Q: An asparagine on one strand of the target sits amid hydrogen bonds from a nanobody's CDR1 loop. The target is a carboxypeptidase-like regulatory domain-containing protein from Ekhidna sp., or possibly one domain of it.

The target sequence is: MRILTVLAVLFIGSALNQTADAQLLPTKLRVTVIDGLGNFVEGATVSIYENEADYRASENAVSTMTTDKKGRVTFKDVKPVSYYIEATFDGKNNNGEGVMTSELSEGKINKVNTVIE

The starting nanobody is: QVQLVESGGGLVQAGGSLKVSCAASGRTLLLNFMAWFRQAPGKEREFVSGIDLEGDTDYADSVKGRFTISRDNTKNTVSLQMDSLKPEDTAVYYCAAARLFTYDIDGADEYDYWGQGTQVTVSS

The two are predicted to dock like this:
Amino acid sequence: MRILTVLAVLFIGSALNQTADAQLLPTKLRVTVIDGLGNFVEGATVSIYENEADYRASENAVSTMTTDKKGRVTFKDVKPVSYYIEATFDGKNNNGEGVMTSELSEGKINKVNTVIE
Amino acid sequence: QVQLVESGGGLVQAGGSLKVSCAASGRTLLLNFMAWFRQAPGKEREFVSGIDLEGDTDYADSVKGRFTISRDNTKNTVSLQMDSLKPEDTAVYYCAAARLFTYDIDGADEYDYWGQGTQVTVSS
Repeated sequence: MRILTVLAVLFIGSALNQTADAQLLPTKLRVTVIDGLGNFVEGATVSIYENEADYRASENAVSTMTTDKKGRVTFKDVKPVSYYIEATFDGKNNNGEGVMTSELSEGKINKVNTVIE
Repeated sequence: QVQLVESGGGLVQAGGSLKVSCAASGRTLLLNFMAWFRQAPGKEREFVSGIDLEGDTDYADSVKGRFTISRDNTKNTVSLQMDSLKPEDTAVYYCAAARLFTYDIDGADEYDYWGQGTQVTVSS
């Protein structure tokens, strides 16, 4: 049997009527940044894009975040589509590895790795 | 390109133990989740155990407490220690790996790469 996924429904502390939209939990994308030696990379800048043209131009990122001590970022409330991932740290980038996700599962925490070198 | 190669299968007596291993090669750093499936003759392939990048494990109810999955990142291997084996555990054991993991993945369709399988036979 699979580990039960703990879906953390994160509500921003406003009184927004999010229960009206709660038929589906937010779709999330968690990206782990790993260097070529397999170490988690803290402080990496991670941007996601909905299409290749924006990704190649480094323009119109859907969101940009910085990785934590475990090399992770979580993009909240994303669309259930494929994304392009740009990760950079200390002059290194993920060109060639972990650039694109498959289509994300709606209402789930989707986890992927990307590799910088 | 990722290749998965299983080893360690064989014949073992009921109540015995066996360890199967899966060696991954190629672009292995992109693998978020690795799992063992098994298929007995005339049955559907079923999830046995899995392990994610953080080391969190999952087990089918039928193997909990008897099987232990582990991951060795320095050797790019995932192992399944199988204790207290029963004739019902007889199957071809397959290693599988996914780049995208959603914790909701029970079926084979969520896995990008598969090994060729290793036979485990438990005699009474």

How do they meet?

A: All structures and binding outcomes here are predictions from modelled interfaces, not measurements. Numbering runs sequentially along each chain, with no antibody scheme. That asparagine is target N113, hydrogen-bonded to binder N32 and the backbones of binder L29 and L31. CDR2 lies against target F40 and R72, while CDR3 follows target K108 through V112.

Q: Is the binder mutant L31F+R99Y+I105V favourable for binding?

A: It is predicted to be unfavourable, so the start remains the current lead. There, binder L31 bonds to target N113, binder R99 only grazes that strand, and binder I105 has no steady contact. The mutant cannot be placed with confidence, leaving the cause unclear.

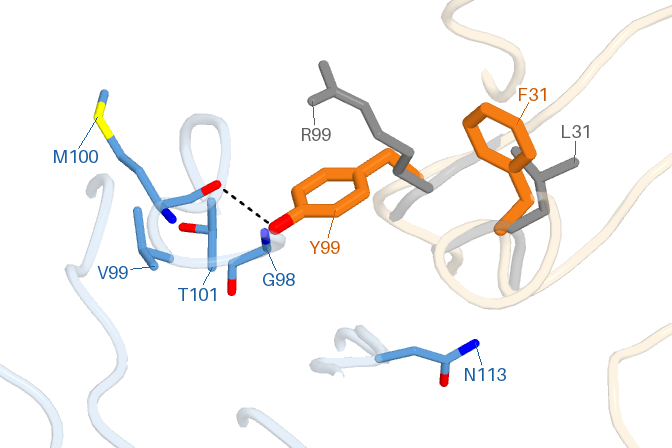
Binder R99Y and L31F are shown with target G98, M100 and N113, with old side chains gray, new ones orange and target residues blue. Dashes in these pictures mark polar contacts in a single prediction; the description keeps to bonds found in a majority of the models.

Q: How would you characterise L29F+L100A?

A: Predicted binding is severely impaired. Binder L29 normally rests on target I34, G36, G38 and V115, and binder L100 on target S102, L104, N110 and V112. No reliable pose emerges. Enlarging one leucine and truncating the other may spoil the fit at either patch.

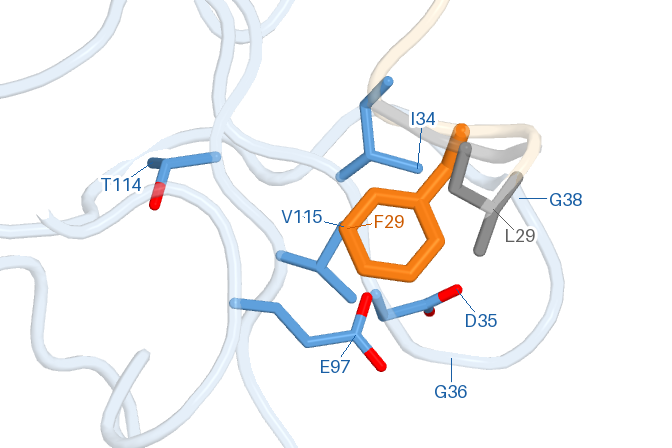
Binder L29F, laid onto the lead's pose, appears with target I34, G36, G38 and V115.

Q: How does L30M+L31F+D58Q stack up against the current lead?

A: Far behind in predicted binding. Binder L30 lies against target E97, G98 and V115 in the lead, while binder D58 has no lasting contact. Reshaping CDR1 might disturb its backbone bonds to target N113, but the mutant's placement is too uncertain to tell.

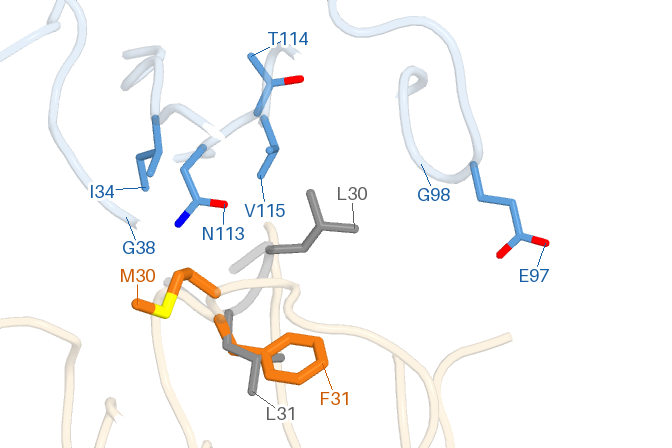
Binder L30M and L31F are drawn with target E97, G98, N113 and V115.

Q: Does L53I+D58E+F101S hold onto the target as well as before?

A: Yes, it is predicted to hold better, and it becomes the current lead. Binder I53, branched nearer its backbone, keeps target F40 and trades target T32 for the more hydrophobic I34. Binder S101 retains the backbone-to-backbone hydrogen bond with target K111, which needs no aromatic ring, and binder E58 has no steady contact. Binder E54 gains target F40 but loses its salt bridge to target R30, and CDR3 loses packing on target S102 and S105. No single edit can take the credit.

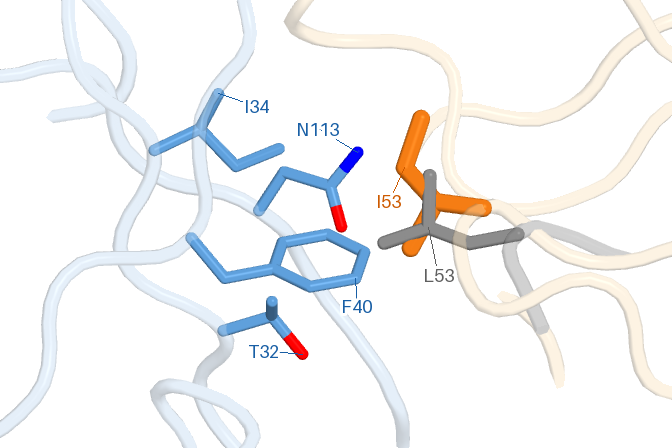
Binder L53I is shown with target T32, I34, F40 and N113.

Q: Does N32K+E54D show enhanced affinity?

A: No, predicted affinity is greatly diminished, with no dependable pose. In the lead, binder N32 touches target K111 and bonds to target N113, while binder E54 pairs with target R72. Lysine beside lysine may be repelled, and the shorter aspartate may struggle to reach the arginine.

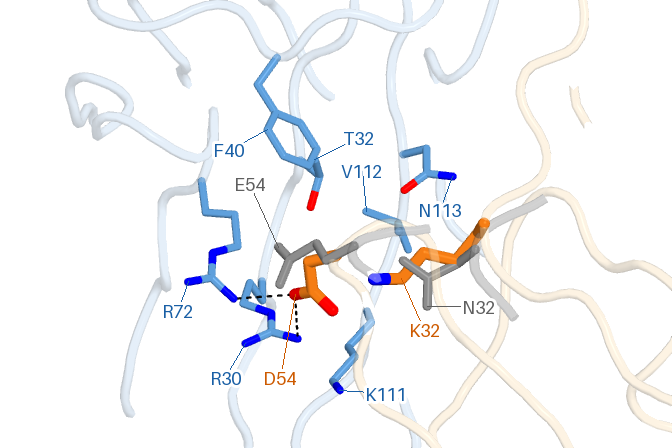
Binder E54D and N32K appear with target F40, R72, K111 and N113.

Q: Is L29I+S101G favourable or unfavourable?

A: Strongly unfavourable, by prediction. Both positions keep their backbone bonds, but binder I29 loses target G36 and G38 while retaining V115. Binder N32 also loses its bond to target N113, and CDR2 sheds some packing. Isoleucine may fit the glycine-rich loop poorly, and glycine may loosen CDR3.

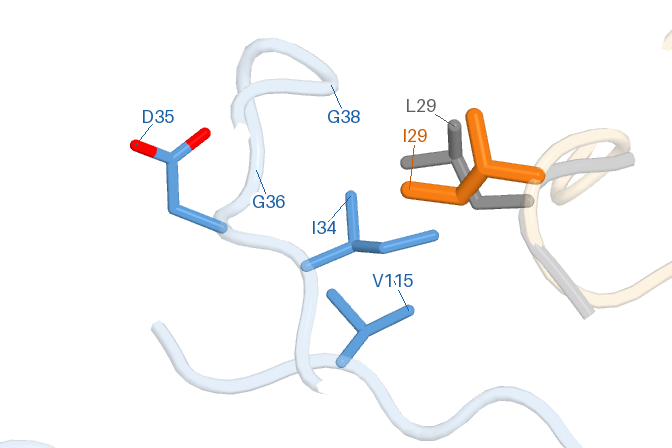
Binder L29I is drawn with target I34, G36, G38 and V115.

Q: What is the binding outcome of L29I+L31S+L100T?

A: Modelled binding is greatly impaired. The lead's leucines cover target G36, G38, N110, V112 and V115 and offer backbone bonds to target N113. The smaller, polar serine and threonine could bury less surface, though there is no trustworthy pose to confirm it.

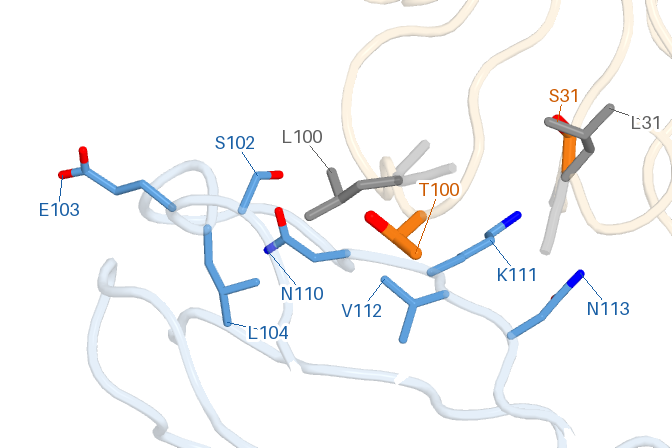
Binder L100T and L31S, laid onto the lead's pose, are shown with target N110, V112 and N113.

Q: Where does R27Y+L30F+Y103L stand against the current lead?

A: Far behind it in the predictions. In the lead, binder R27 leans on target E97, while binder L30 and Y103 make only glancing contact. New rings might crowd CDR1, but the mutant finds no clear position and the old contacts explain little.

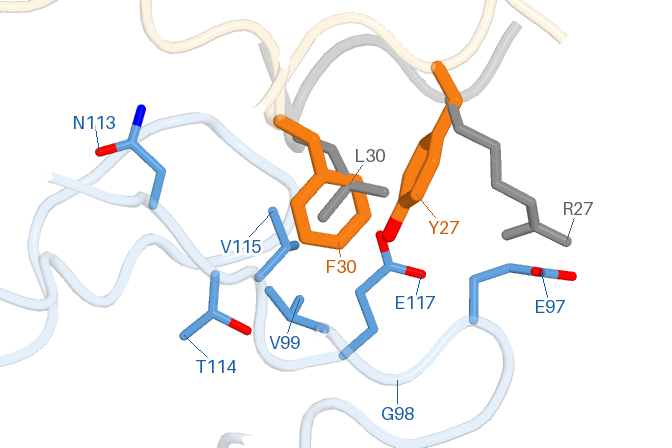
Binder L30F and R27Y appear with target E97, G98, N113 and V115.

Q: Does L100N+T102V hold on as well as the lead?

A: No, its predicted hold is much weaker. Binder N100 keeps target V112, leaves target N110 and forms hydrogen bonds with target S102, while binder V102 loses the threonine's contact with target K108. The pose shifts, taking binder L29 off target G36 and G38 and breaking the bond from binder N32 to target N113. The new hydrogen bonds apparently cannot compensate.

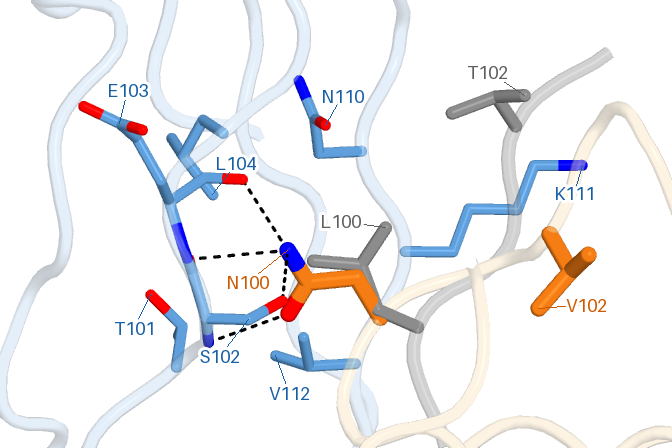
Binder L100N and T102V are drawn with target S102, N110, K111 and V112.

Q: Is affinity enhanced by L30F+Y103N+D104R?

A: No, computed affinity falls sharply. Binder F30 settles on target V115 and binder N103 on target K108, but binder R104 gives up the salt bridge to that lysine and merely brushes target E103. A positive charge may be unwelcome near the target's lysines, even though binder D52 and D56 gain salt bridges to target K111.

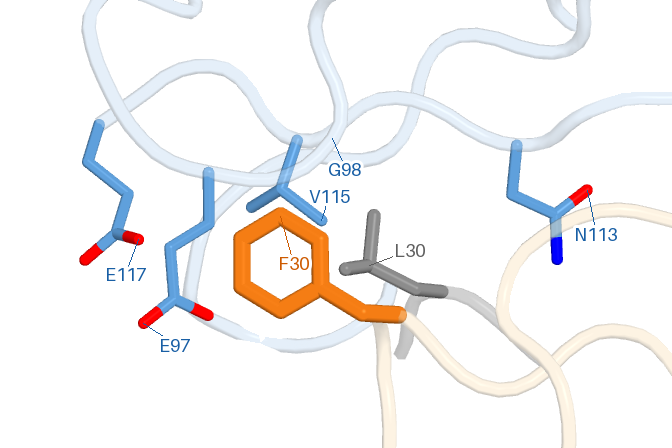
Binder L30F is shown with target E97, G98, N113 and V115.

Q: Would you call L29F+Y103H favourable?

A: It is predicted to be highly unfavourable. Binder F29 lies on target I34, L37 and G38, losing target G36, V115 and the backbone bond to N113. Binder H103 meets target S105, whereas the tyrosine only skims target I109. The loss of CDR1 anchoring is a plausible cause, though the edits are not separated.

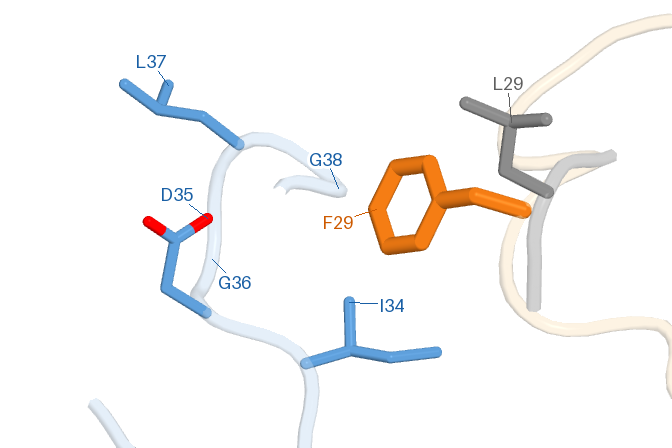
Binder L29F appears with target I34, G36, L37 and G38, with the old binder laid onto the new pose.

Q: How would you characterise N32D+L100A+T102G?

A: Expected binding is badly impaired, and no convincing pose appears. The edits change the amide that bonds to target N113 and strip back side chains resting on target K108, N110 and V112. Any attraction between the aspartate and target K111 seems insufficient to offset that.

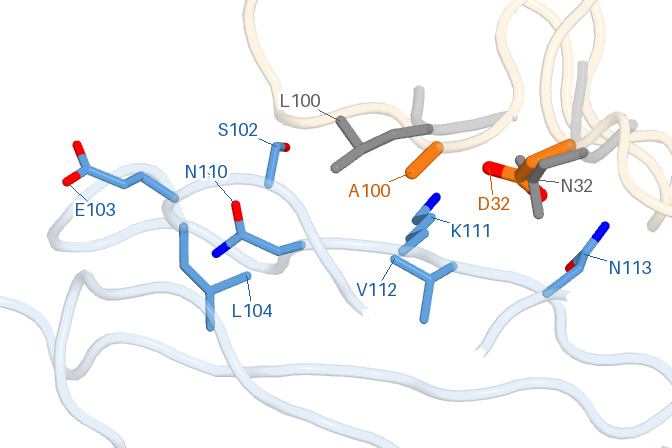
Binder L100A and N32D are drawn with target N110, K111, V112 and N113.

Q: How does R27K+D104G compare with the current lead?

A: It is far ahead in predicted binding and becomes the current lead. Binder K27 loses the arginine's packing on target E97, and binder G104 loses the salt bridge to target K108. Elsewhere, binder D52 pairs with target K111 and binder T102 meets target N110. Glycine might let CDR3 settle differently, but the contacts do not explain so large a gain.

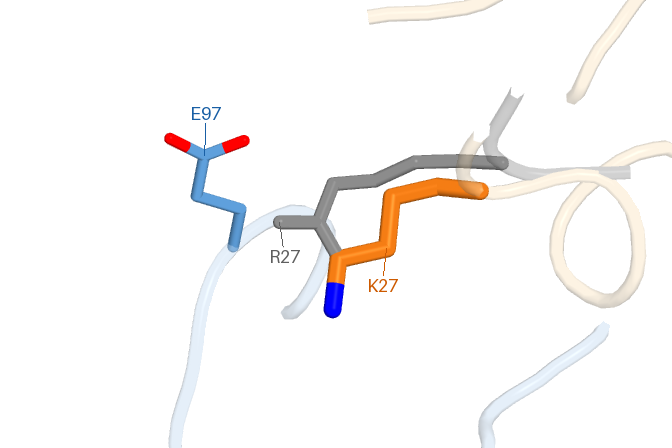
Binder R27K is shown with target E97.

Q: Does L30I+N32R+Y103F keep as good a hold?

A: No, it is predicted to hold far less well, with no settled pose. In the lead, binder L30 touches target V115, binder Y103 grazes target K108, and binder N32 nestles against target K111, V112 and N113. Arginine, like lysine and aspartate, may be a poor substitute for that small neutral amide.

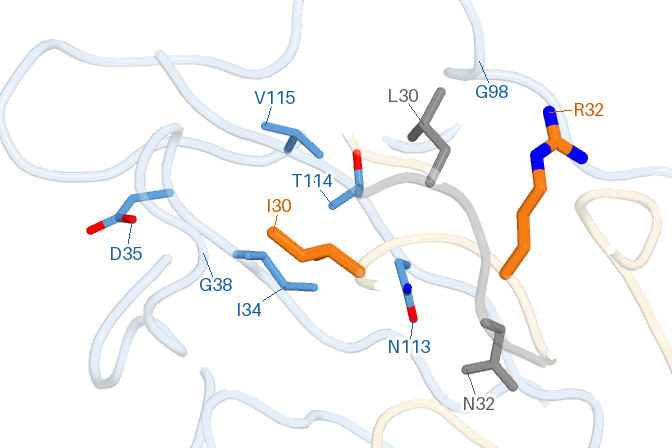
Binder L30I and N32R, laid onto the lead's pose, appear with target I34, N113 and V115.

Q: Does L100K+S101W+A108P enhance affinity?

A: No, predicted affinity is diminished. Binder K100 keeps the leucine's partners, adds target L104 and hydrogen-bonds to target S105 and N110. Binder W101 keeps the backbone bond and adds packing on target R2 and K111, while binder position 108 still has no steady contact. These gains do not explain the decline; burying a charge or stiffening the loop with proline might.

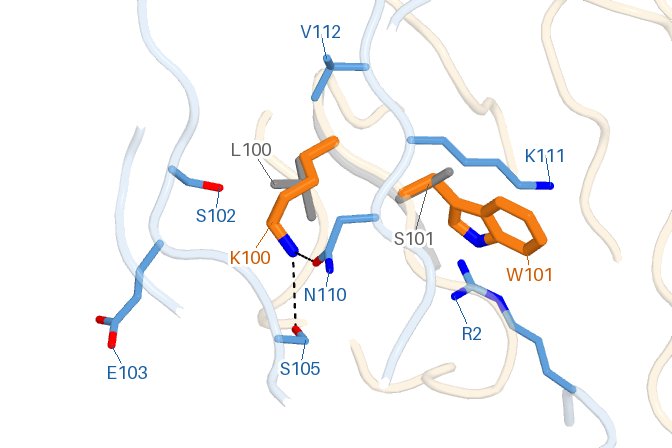
Binder L100K and S101W are drawn with target R2, S105, N110, K111 and V112.

Q: Is S101I+Y103D+G104D favourable or unfavourable?

A: It is predicted to be favourable and becomes the current lead. Binder I101 adds packing on target K111 to its backbone bond. Binder D103, replacing a loosely engaged tyrosine, takes over from binder D52 in pairing with that lysine, and the restored binder D104 pairs with target K108. Matching the lysines' greasy stems and charged tips plausibly outweighs binder L29 losing target I34 and G38.

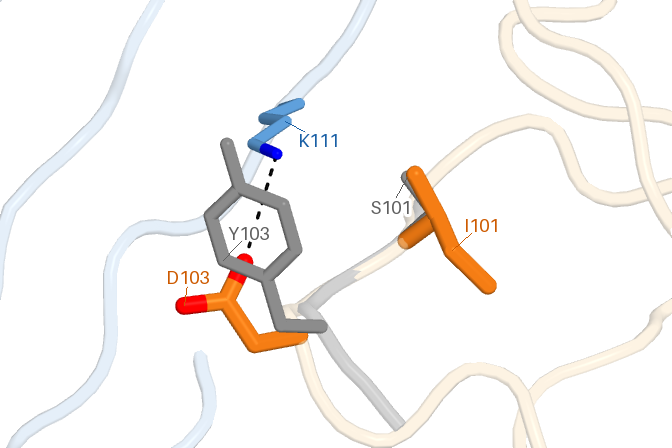
Binder S101I and Y103D are shown with target K111.

Q: What is the binding outcome of E54F+I101L?

A: Predicted binding is impaired, so the lead stands. Binder F54 rests on target F40 and R72 but cannot form the glutamate's salt bridge. Binder L101 keeps the backbone bond to target K111 without the packing, and binder I53 loses target F40. Any of these losses could contribute.

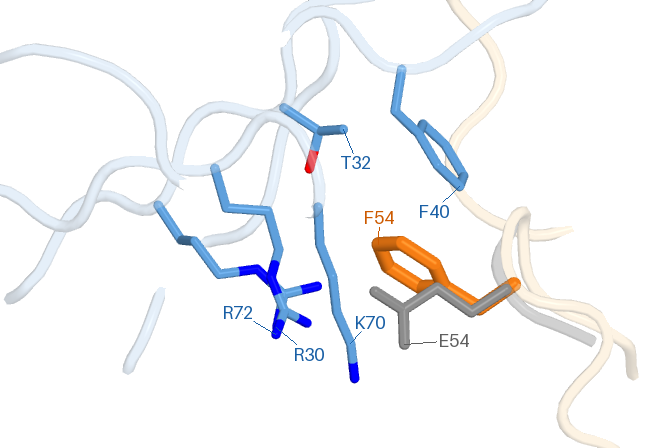
Binder E54F appears with target R30, F40 and R72.

Q: Which design is best overall?

A: The one carrying R27K+L53I+D58E+F101I+Y103D, which has a confidently modelled interface and is predicted to bind far better than the start.

Its sequence is: QVQLVESGGGLVQAGGSLKVSCAASGKTLLLNFMAWFRQAPGKEREFVSGIDIEGDTEYADSVKGRFTISRDNTKNTVSLQMDSLKPEDTAVYYCAAARLITDDIDGADEYDYWGQGTQVTVSS

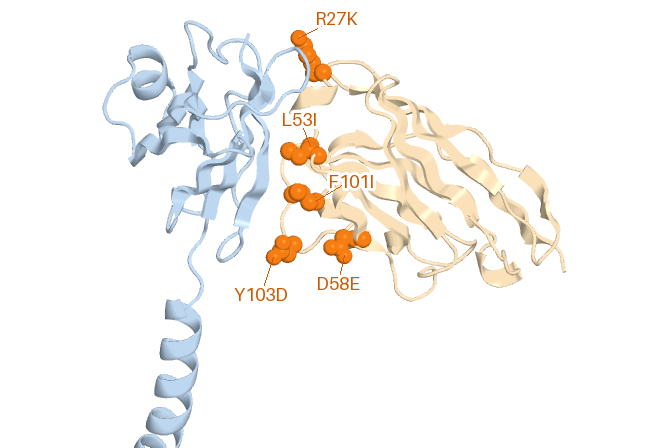
The whole final complex shows the target in pale blue and the binder in pale orange, with side chains that differ from the start as orange spheres.

Q: What does this target want from a binder?

A: The predictions favour a CDR1 anchored on target N113 through binder N32 and the backbones of binder L29 and L31, with binder L29 and L30 covering target V115. In CDR2, they favour aliphatic I53 against target F40 and acidic E54 beside target R72. In CDR3, binder L100 covers target N110 and V112, binder I101 pairs its backbone with target K111, and binder T102 touches target K108 and N110.

Complementary charges complete the final model: binder D103 with target K111, binder D104 with target K108, and binder K27, here engaged, with target E97. The acid at binder 104 appears optional, since a mutant with much better predicted binding lacks it.

The predictions discourage replacing binder L29, L30, L31, N32, E54 or L100, although every such edit comes with others, so individual blame is uncertain. They also give no reason to pursue extra contacts at the expense of those anchors.